The target is an antitermination protein from Gilliamella. The site considered here is mostly helical, with some loop residues, and mixes hydrophobic side chains with polar and charged ones.

Target sequence: MLLEYAITMVDPKSVNLLFTASTTKGQFTKSDVMVSLGILQSRCPFGLSLILAKYQKDKSSRERALSILKQECSASIPYHVRKTASKKLNLVIHTLCNLVINDYSRTADTVILPCRCRGRGLVNGNVCTRCHGNGIRRISSVKIYNLMIGILDIEKTAWVRYWKPFYDELISKCEAAESEAAKEFKKITD

The binder is a 123-residue nanobody that starts as: QVQLVESGGGLVQAGGSLRLSCAASESLSSYDVLGWFRQAPGPEREFVATITGRNGYTYYRNSVKGRFTISRDNAKNTVYLQMNNMKPEDTAVYYCAAIRAGGGLRLRGLYYWGQGTQVTVSS

Computed backbone of the complex, before any changes:
């Protein structure tokens, strides 16, 4: 079963229009899906928290995803970024991770800046190379920079060289965590 | 062989509280998940709450979230369901269930069940 369909099926706020009861062997009930998500939460807590925040808009899951991302951010923060942050390190980590979670959790139906593929995720039947199927643009480097200089003085050259690549790495960690959660959920439900 | 023994069912007035216990025959870390299901007359058993055997992460049916709390005691190999602010619609036979670690690709065939305990909420 696809994880995206499973979380839509059990979302109390959604109509299950995206879930077609395709014949998985043994026909999964709503209760079976809930149990499978419980197992997944033990195995892939970051990825599942991100997906629940993104597709169910679940506030508790967003807080959990933020907490986990802040731990990973602290562990992988580049020397130049850490040194520039100095006494404001915790505020910088919190601000970066909130921006990453907000950016990652956007969907095509909630954004004002769709991808040049017009939010489709596809160009001539192929996955769009600009959005990779997401249908949305990431928040611009300039917008993120302007938010960060509200809390810390960062030179533009340092931003382009050290900060923005780190921000992009944090986005990639979110994408990898979601992918691993989806893979593990297929194992649980197969 | 996995054995699950429920206790603590009974009659309670609406708004009241009740605590269910499920004693497992093995260490709780031997299970991917333990939890509670319930069955009212007619429909299938419905999910209520789960707790993971190793990490203690909890997951709840939305209709019971904030009212029910699942917990565990590793020393007693026991899982609890604290049910607060109970409503007549909570009336059901409550079943303890578990899924053994390292295993099942097919959840429906891998549930181990207790015998059930009756919970009745009077108005």
């Amino acid at each position: 079963m696809l994880l995206e369909y499973a979380i839509t099926m059990v979302d109390p706020k959604s109509v299950n229009l995206l879930f077609t009861a395709s014949t998985t062997k043994g026909q999964f009930t709503k209760s079976d899906v809930m149990v499978s998500l419980g197992i997944l939460q033990s195995r892939c807590p970051f990825g599942l928290s991100l997906i629940l925040a993104k597709y169910q808009k679940d506030k508790s899951s967003r807080e959990r995803a933020l907490s986990i991302l802040k731990q990973e951010c602290s562990a992988s923060i580049p020397y130049h970024v850490r040194k520039t942050a100095s006494k404001k390190l915790n505020l910088v980590i919190h601000t970066l991770c909130n921006l990453v979670i907000n950016d990652y959790s956007r969907t095509a139906d909630t954004v004002i800046l769709p991808c040049r593929c017009r939010g489709r995720g596809l160009v001539n039947g192929n996955v769009c190379t600009r959005c990779h199927g997401n249908g949305i643009r990431r928040i611009s480097s300039v917008k993120i920079y302007n938010l960060m200089i509200g809390i810390l003085d960062i030179e533009k050259t340092a931003w382009v060289r050290y900060w923005k690549p780190f921000y992009d790495e944090l986005i990639s960690k979110c994408e990898a965590a979601e992918s691993e959660a989806a893979k593990e959920f297929k194992k649980i439900t197969d | 062989q996995v054995q699950l023994v429920e206790s603590g069912g009974g009659l309670v007035q609406a708004g009241g509280s009740l605590r269910l216990s499920c004693a497992a025959s093995e260490s709780l870390s031997s299970y991917d998940v333990l939890g509670w299901f319930r069955q009212a007359p007619g429909p299938e058993r419905e999910f209520v709450a789960t707790i993971t055997g190793r990490n203690g992460y909890t997951y709840y049916r939305n209709s019971v979230k904030g009212r029910f709390t699942i917990s565990r005691d590793n020393a007693k190999n026991t899982v609890y369901l604290q049910m607060n602010n109970m409503k007549p619609e909570d009336t059901a036979v409550y079943y303890c269930a578990a899924i053994r670690a390292g295993g099942g690709l097919r959840l429906r065939g891998l549930y181990y069940w207790g015998q059930g305990t009756q919970v009745t909420v009077s108005s």

Every structure and outcome here is computed, and none comes from a binding experiment. Residues are numbered sequentially along each chain, not by an antibody scheme. Each variant is built on and compared with the reference, the best design so far. The first reference is the starting nanobody, which cannot be placed reliably on the target.

## Y59D

What does an acidic side chain do in CDR2, as in Y59D?

The variant is predicted to bind more weakly and is set aside. Neither it nor the reference has a dependable pose, so contacts cannot explain the difference.

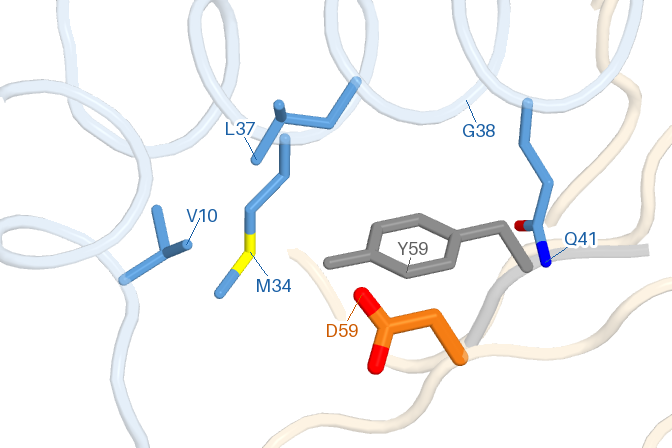
Y59D is shown with the old side chain in gray, the new one in orange, and target residues V10, M34, L37, G38 and Q41 in blue. The close-ups each come from a single predicted structure, whose polar contacts are dashed; the description keeps to bonds found in a majority of the models.

## T58P

How does the neighboring substitution T58P fare?

It brings a predicted gain and becomes the reference. The nanobody now has a defined pose, in which the backbone of its P58 hydrogen-bonds to target Q41. Proline restricts backbone rotation, so it may hold this end of CDR2 in a shape that suits the target helix.

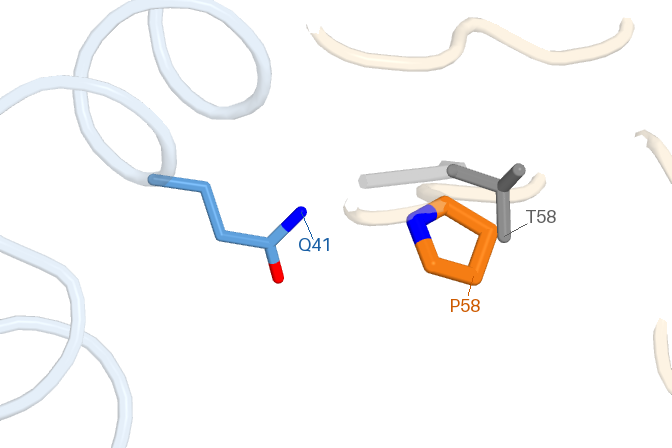
T58P is shown beside target Q41.

## V33W

What happens when V33W enlarges a hydrophobic side chain in CDR1?

The predicted loss is large, and valine stays. Binder V33 rests against target I39, whereas the tryptophan variant has no reliable placement. The indole is probably too bulky for the space.

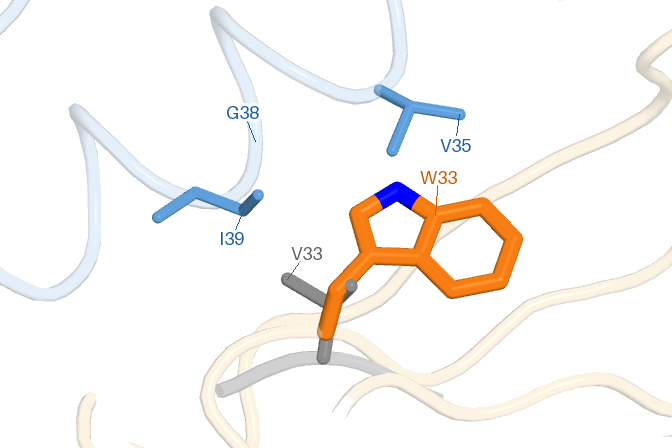
V33W is shown with target V35, G38 and I39.

## Y57Q

What comes of Y57Q, which trades a CDR2 ring for an amide?

Predicted binding is about the same, and the reference keeps its tyrosine. Binder Y57 lies against target Q41, P45 and R64, while glutamine contacts target S42 instead. The new contact may make up for those it replaces.

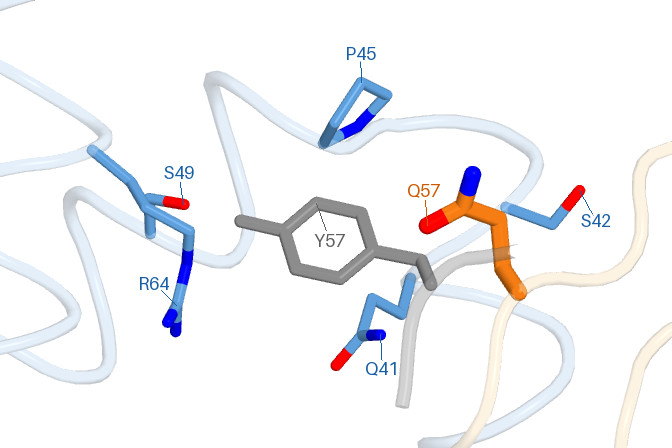
Y57Q is shown among target Q41, S42, P45, S49 and R64.

## V33A

How does the nanobody respond when V33A shortens the CDR1 valine?

It is predicted to bind much more tightly, making V33A/T58P the reference. Alanine only grazes target I39, so the local contact does not explain the gain. In CDR3, however, binder I99, L105 and R106 gain contacts with target V35, D32 and F28, respectively, while L105 leaves target S36. The smaller residue may let the loops settle differently.

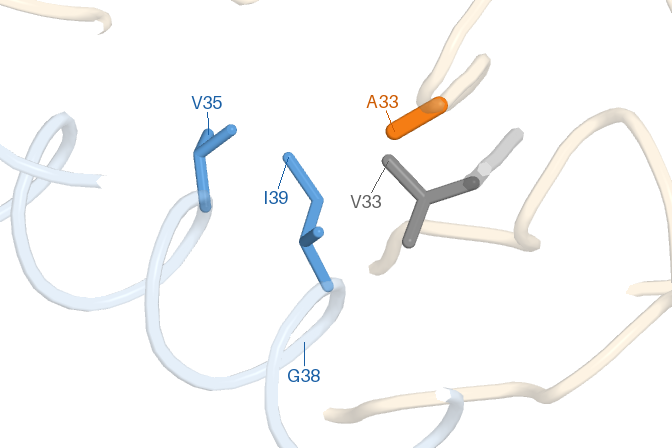
V33A is shown with target V35, G38 and I39.

## Y59L

What follows when Y59L replaces an aromatic side chain with an aliphatic one?

The substitution is predicted to impair binding severely and is dropped. In the reference, binder Y59 covers target M34, L37 and G38; with leucine, no dependable pose remains. Glycine leaves an open patch on a helix, which a broad, flat ring may cover better than a branched side chain.

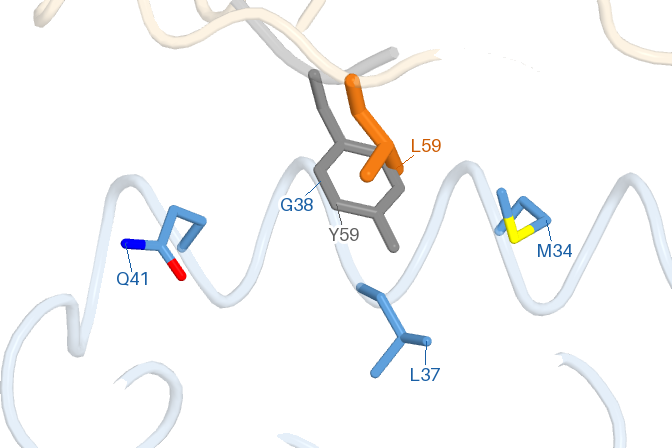
Y59L is shown with target M34, L37, G38 and Q41.

## G104W

What is the effect of giving a CDR3 glycine a large ring through G104W?

Binding is predicted to weaken, so glycine remains. Binder G104 only brushes target K187, I188 and D190, and tryptophan makes fuller contact with target F28 and T189. But binder L105 loses its backbone hydrogen bond to target I188, and binder R106 and L107 lose contact with target F28 and D190, respectively. The ring seems to cost its neighbors more than it contributes.

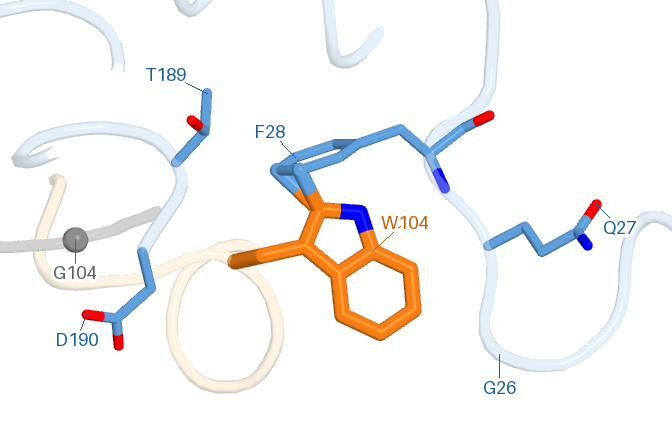
G104W is shown near target F28, T189 and D190, with the old binder laid onto the new pose.

## L105K

What does a positive charge do at the next position, as in L105K?

It causes a large predicted loss and is not kept. Binder L105 nestles against target F28, D32 and V35 and shares a backbone hydrogen bond with target I188. Lysine retains only a glancing contact with I188, and the pose shifts. New contacts form with target I39 and Q41, but binder N55 and P58 lose their hydrogen bonds to target S42 and Q41. Despite the nearby aspartate, this patch appears to prefer a nonpolar side chain.

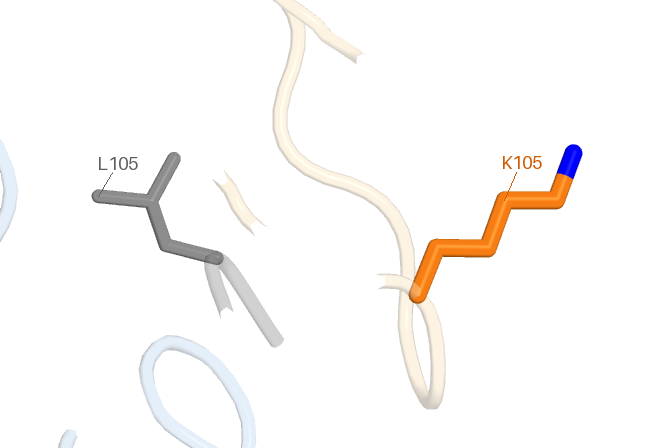
L105K is shown with the old binder laid onto the new pose and no target residue close enough to draw.

## Y59V

How does a compact hydrophobic residue perform in Y59V?

This variant is predicted to bind far more weakly, and tyrosine stays. Valine touches target M34 but misses L37 and G38, and the hydrogen bond from binder P58 to target Q41 disappears. Some new CDR3 contacts do not compensate. Together with aspartate and leucine, valine suggests that position 59 needs the reach and shape of tyrosine, beyond hydrophobicity alone.

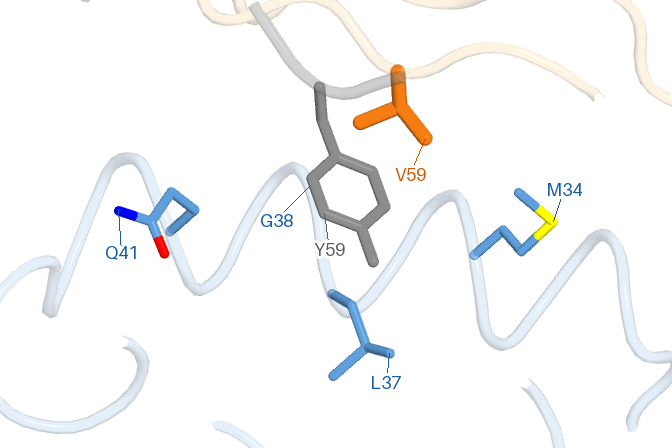
Y59V is shown with target M34, L37, G38 and Q41.

## T52S

What changes when T52S removes a methyl group from CDR2?

Binding is predicted to improve, and V33A/T52S/T58P becomes the reference. Threonine simply touches target S42, while serine also hydrogen-bonds to it, perhaps because its hydroxyl can turn more freely. Binder N55 moves its hydrogen bond to the backbone of target S42, binder Y57 shifts from target S42 to P45, and framework R61 meets target M34. Binder L105 loses contact with target D32.

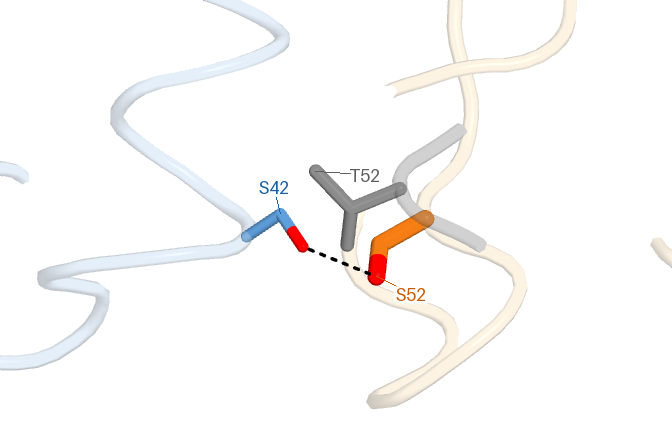
T52S is shown beside target S42, with the old binder laid onto the new pose.

## R54N

What does R54N, a shorter and neutral residue in the same loop, do?

The result is a predicted loss, so arginine is retained. Binder R54 scarcely reaches target S42, whereas asparagine hydrogen-bonds to it. The contacts do not explain this outcome, a reminder that an added hydrogen bond need not be a net benefit.

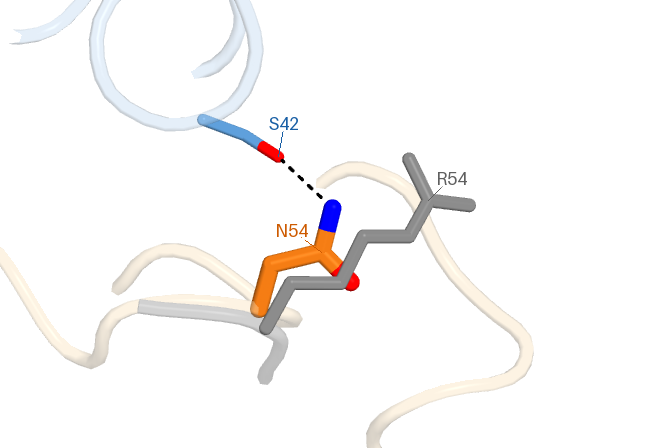
R54N is shown beside target S42.

## S52Y

What if S52Y carries the hydroxyl on an aromatic ring?

The variant is predicted to bind much more weakly and is discarded. Binder S52 sits against target S42 and hydrogen-bonds to it, but with tyrosine the nanobody has no reliable pose. Serine, threonine and tyrosine together suggest that space here is tight.

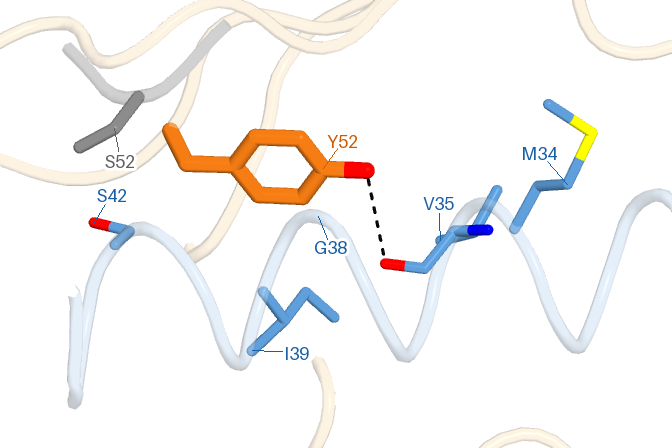
S52Y is shown with target M34, V35, G38, I39 and S42.

## R106W

How does exchanging a CDR3 charge for a ring play out in R106W?

It is predicted to impair binding, leaving the reference unchanged. Binder R106 leans on target F28 and makes a backbone-to-backbone hydrogen bond with target D190. Tryptophan finds no steady contact, and binder L107 also loses touch with D190. The rigid ring may fit this loop less well than flexible arginine.

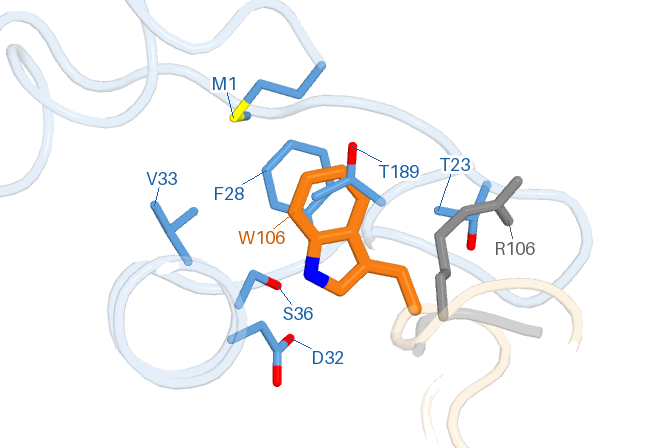
R106W is shown with target residues including F28, D32, S36 and T189.

## A33V

What happens when A33V restores the original CDR1 residue?

There is a predicted gain, and T52S/T58P becomes the reference. Valine makes fuller contact with target I39 than alanine does, and the backbone of binder D32 gains a hydrogen bond to target S42. These changes apparently outweigh lost CDR3 contacts with target V35 and D190, and the approach of binder R54 to the like-charged target R43.

Alanine is favored when binder position 52 is threonine, and valine when it is serine. Nothing else differs between those sequences, so the two positions appear coupled, perhaps because they face adjacent turns of one target helix.

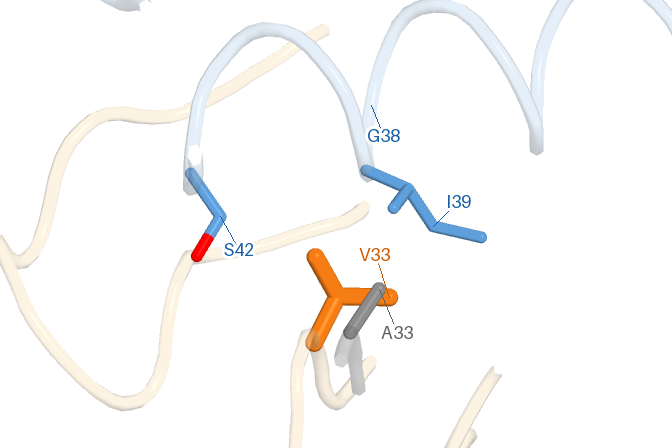
A33V is shown with target G38, I39 and S42.

## Y57S

What does a small polar residue do in place of the ring in Y57S?

It produces a large predicted loss and is rejected. Binder Y57 spans target Q41, P45 and R64, while serine reaches only Q41. Binder N55 and P58 also lose their hydrogen bonds to that residue. Since glutamine is tolerated in an earlier reference, length may matter more here than aromaticity.

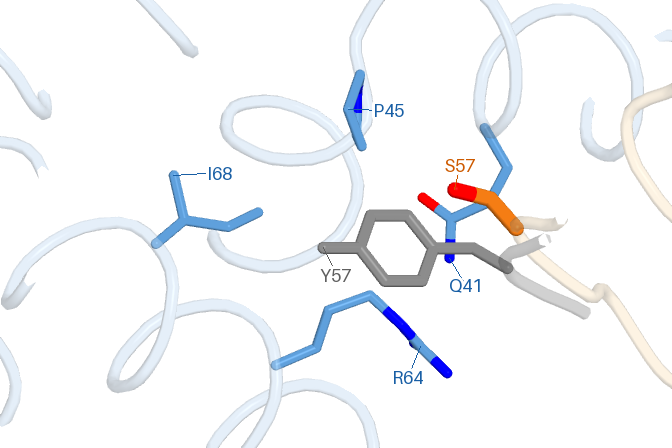
Y57S is shown with target Q41, P45, R64 and I68.

## R108L

What results when R108L makes a charged CDR3 position hydrophobic?

Predicted binding is essentially unchanged, and the reference stands. Binder R108 forms a salt bridge with target D32, which leucine only skims, and binder L105 loses its backbone hydrogen bond to target I188. The contacts do not show why these losses cost so little, though exposed polar groups can often interact with water instead.

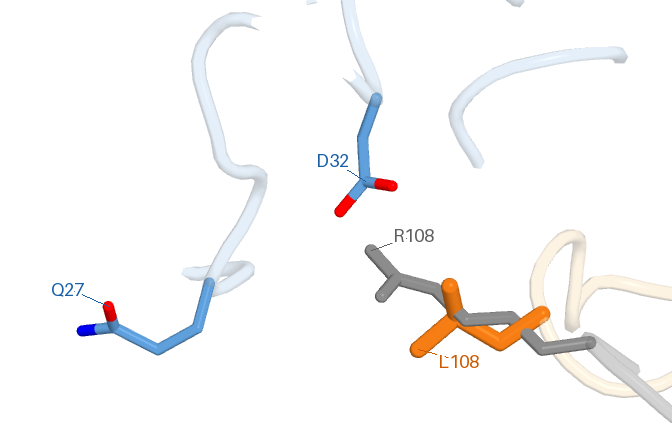
R108L is shown with target Q27 and D32.

## The resulting design

Which design is best overall?

It is T52S/T58P, which has a confidently modelled interface and is predicted to bind far more tightly than the starting nanobody.

Its sequence is: QVQLVESGGGLVQAGGSLRLSCAASESLSSYDVLGWFRQAPGPEREFVATISGRNGYPYYRNSVKGRFTISRDNAKNTVYLQMNNMKPEDTAVYYCAAIRAGGGLRLRGLYYWGQGTQVTVSS

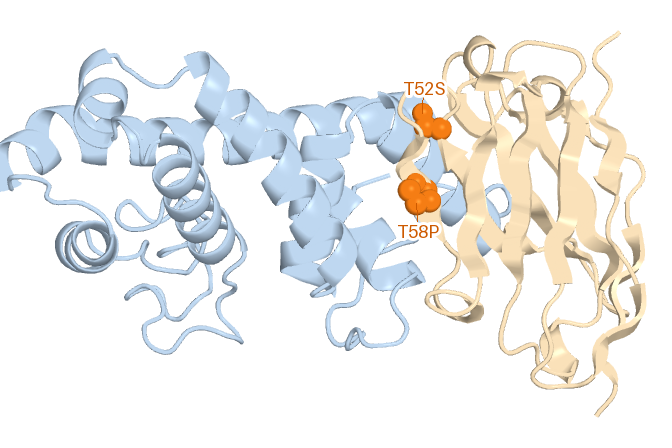
The whole complex is shown with the target in pale blue, the binder in pale orange, and the side chains changed by T52S/T58P as orange spheres.

What does this target want from a binder?

The predictions favor a CDR2 fitted closely to the target helix that carries M34, G38, Q41 and S42. On the binder, that means a small hydrogen-bonding serine at 52, proline at 58, tyrosine at 59 and a side chain with reach at 57, where tyrosine and glutamine fare similarly. Position 33 suits a small hydrophobic residue facing target I39, with valine preferred alongside binder S52.

In CDR3, the predictions favor leucine at 105 against target F28 and V35, flanked by glycine at 104 and arginine at 106. The salt bridge at 108 appears dispensable. Framework F37 and F47 also contact target V35, and binder D32 pairs with target R43, but no variant tests them.

The predictions argue against bulky rings at binder positions 33, 52, 104 and 106, lysine at 105, asparagine at 54, serine at 57 and smaller replacements for Y59. They also favor judging a new contact by what it displaces, and revisiting a position once a nearby one changes.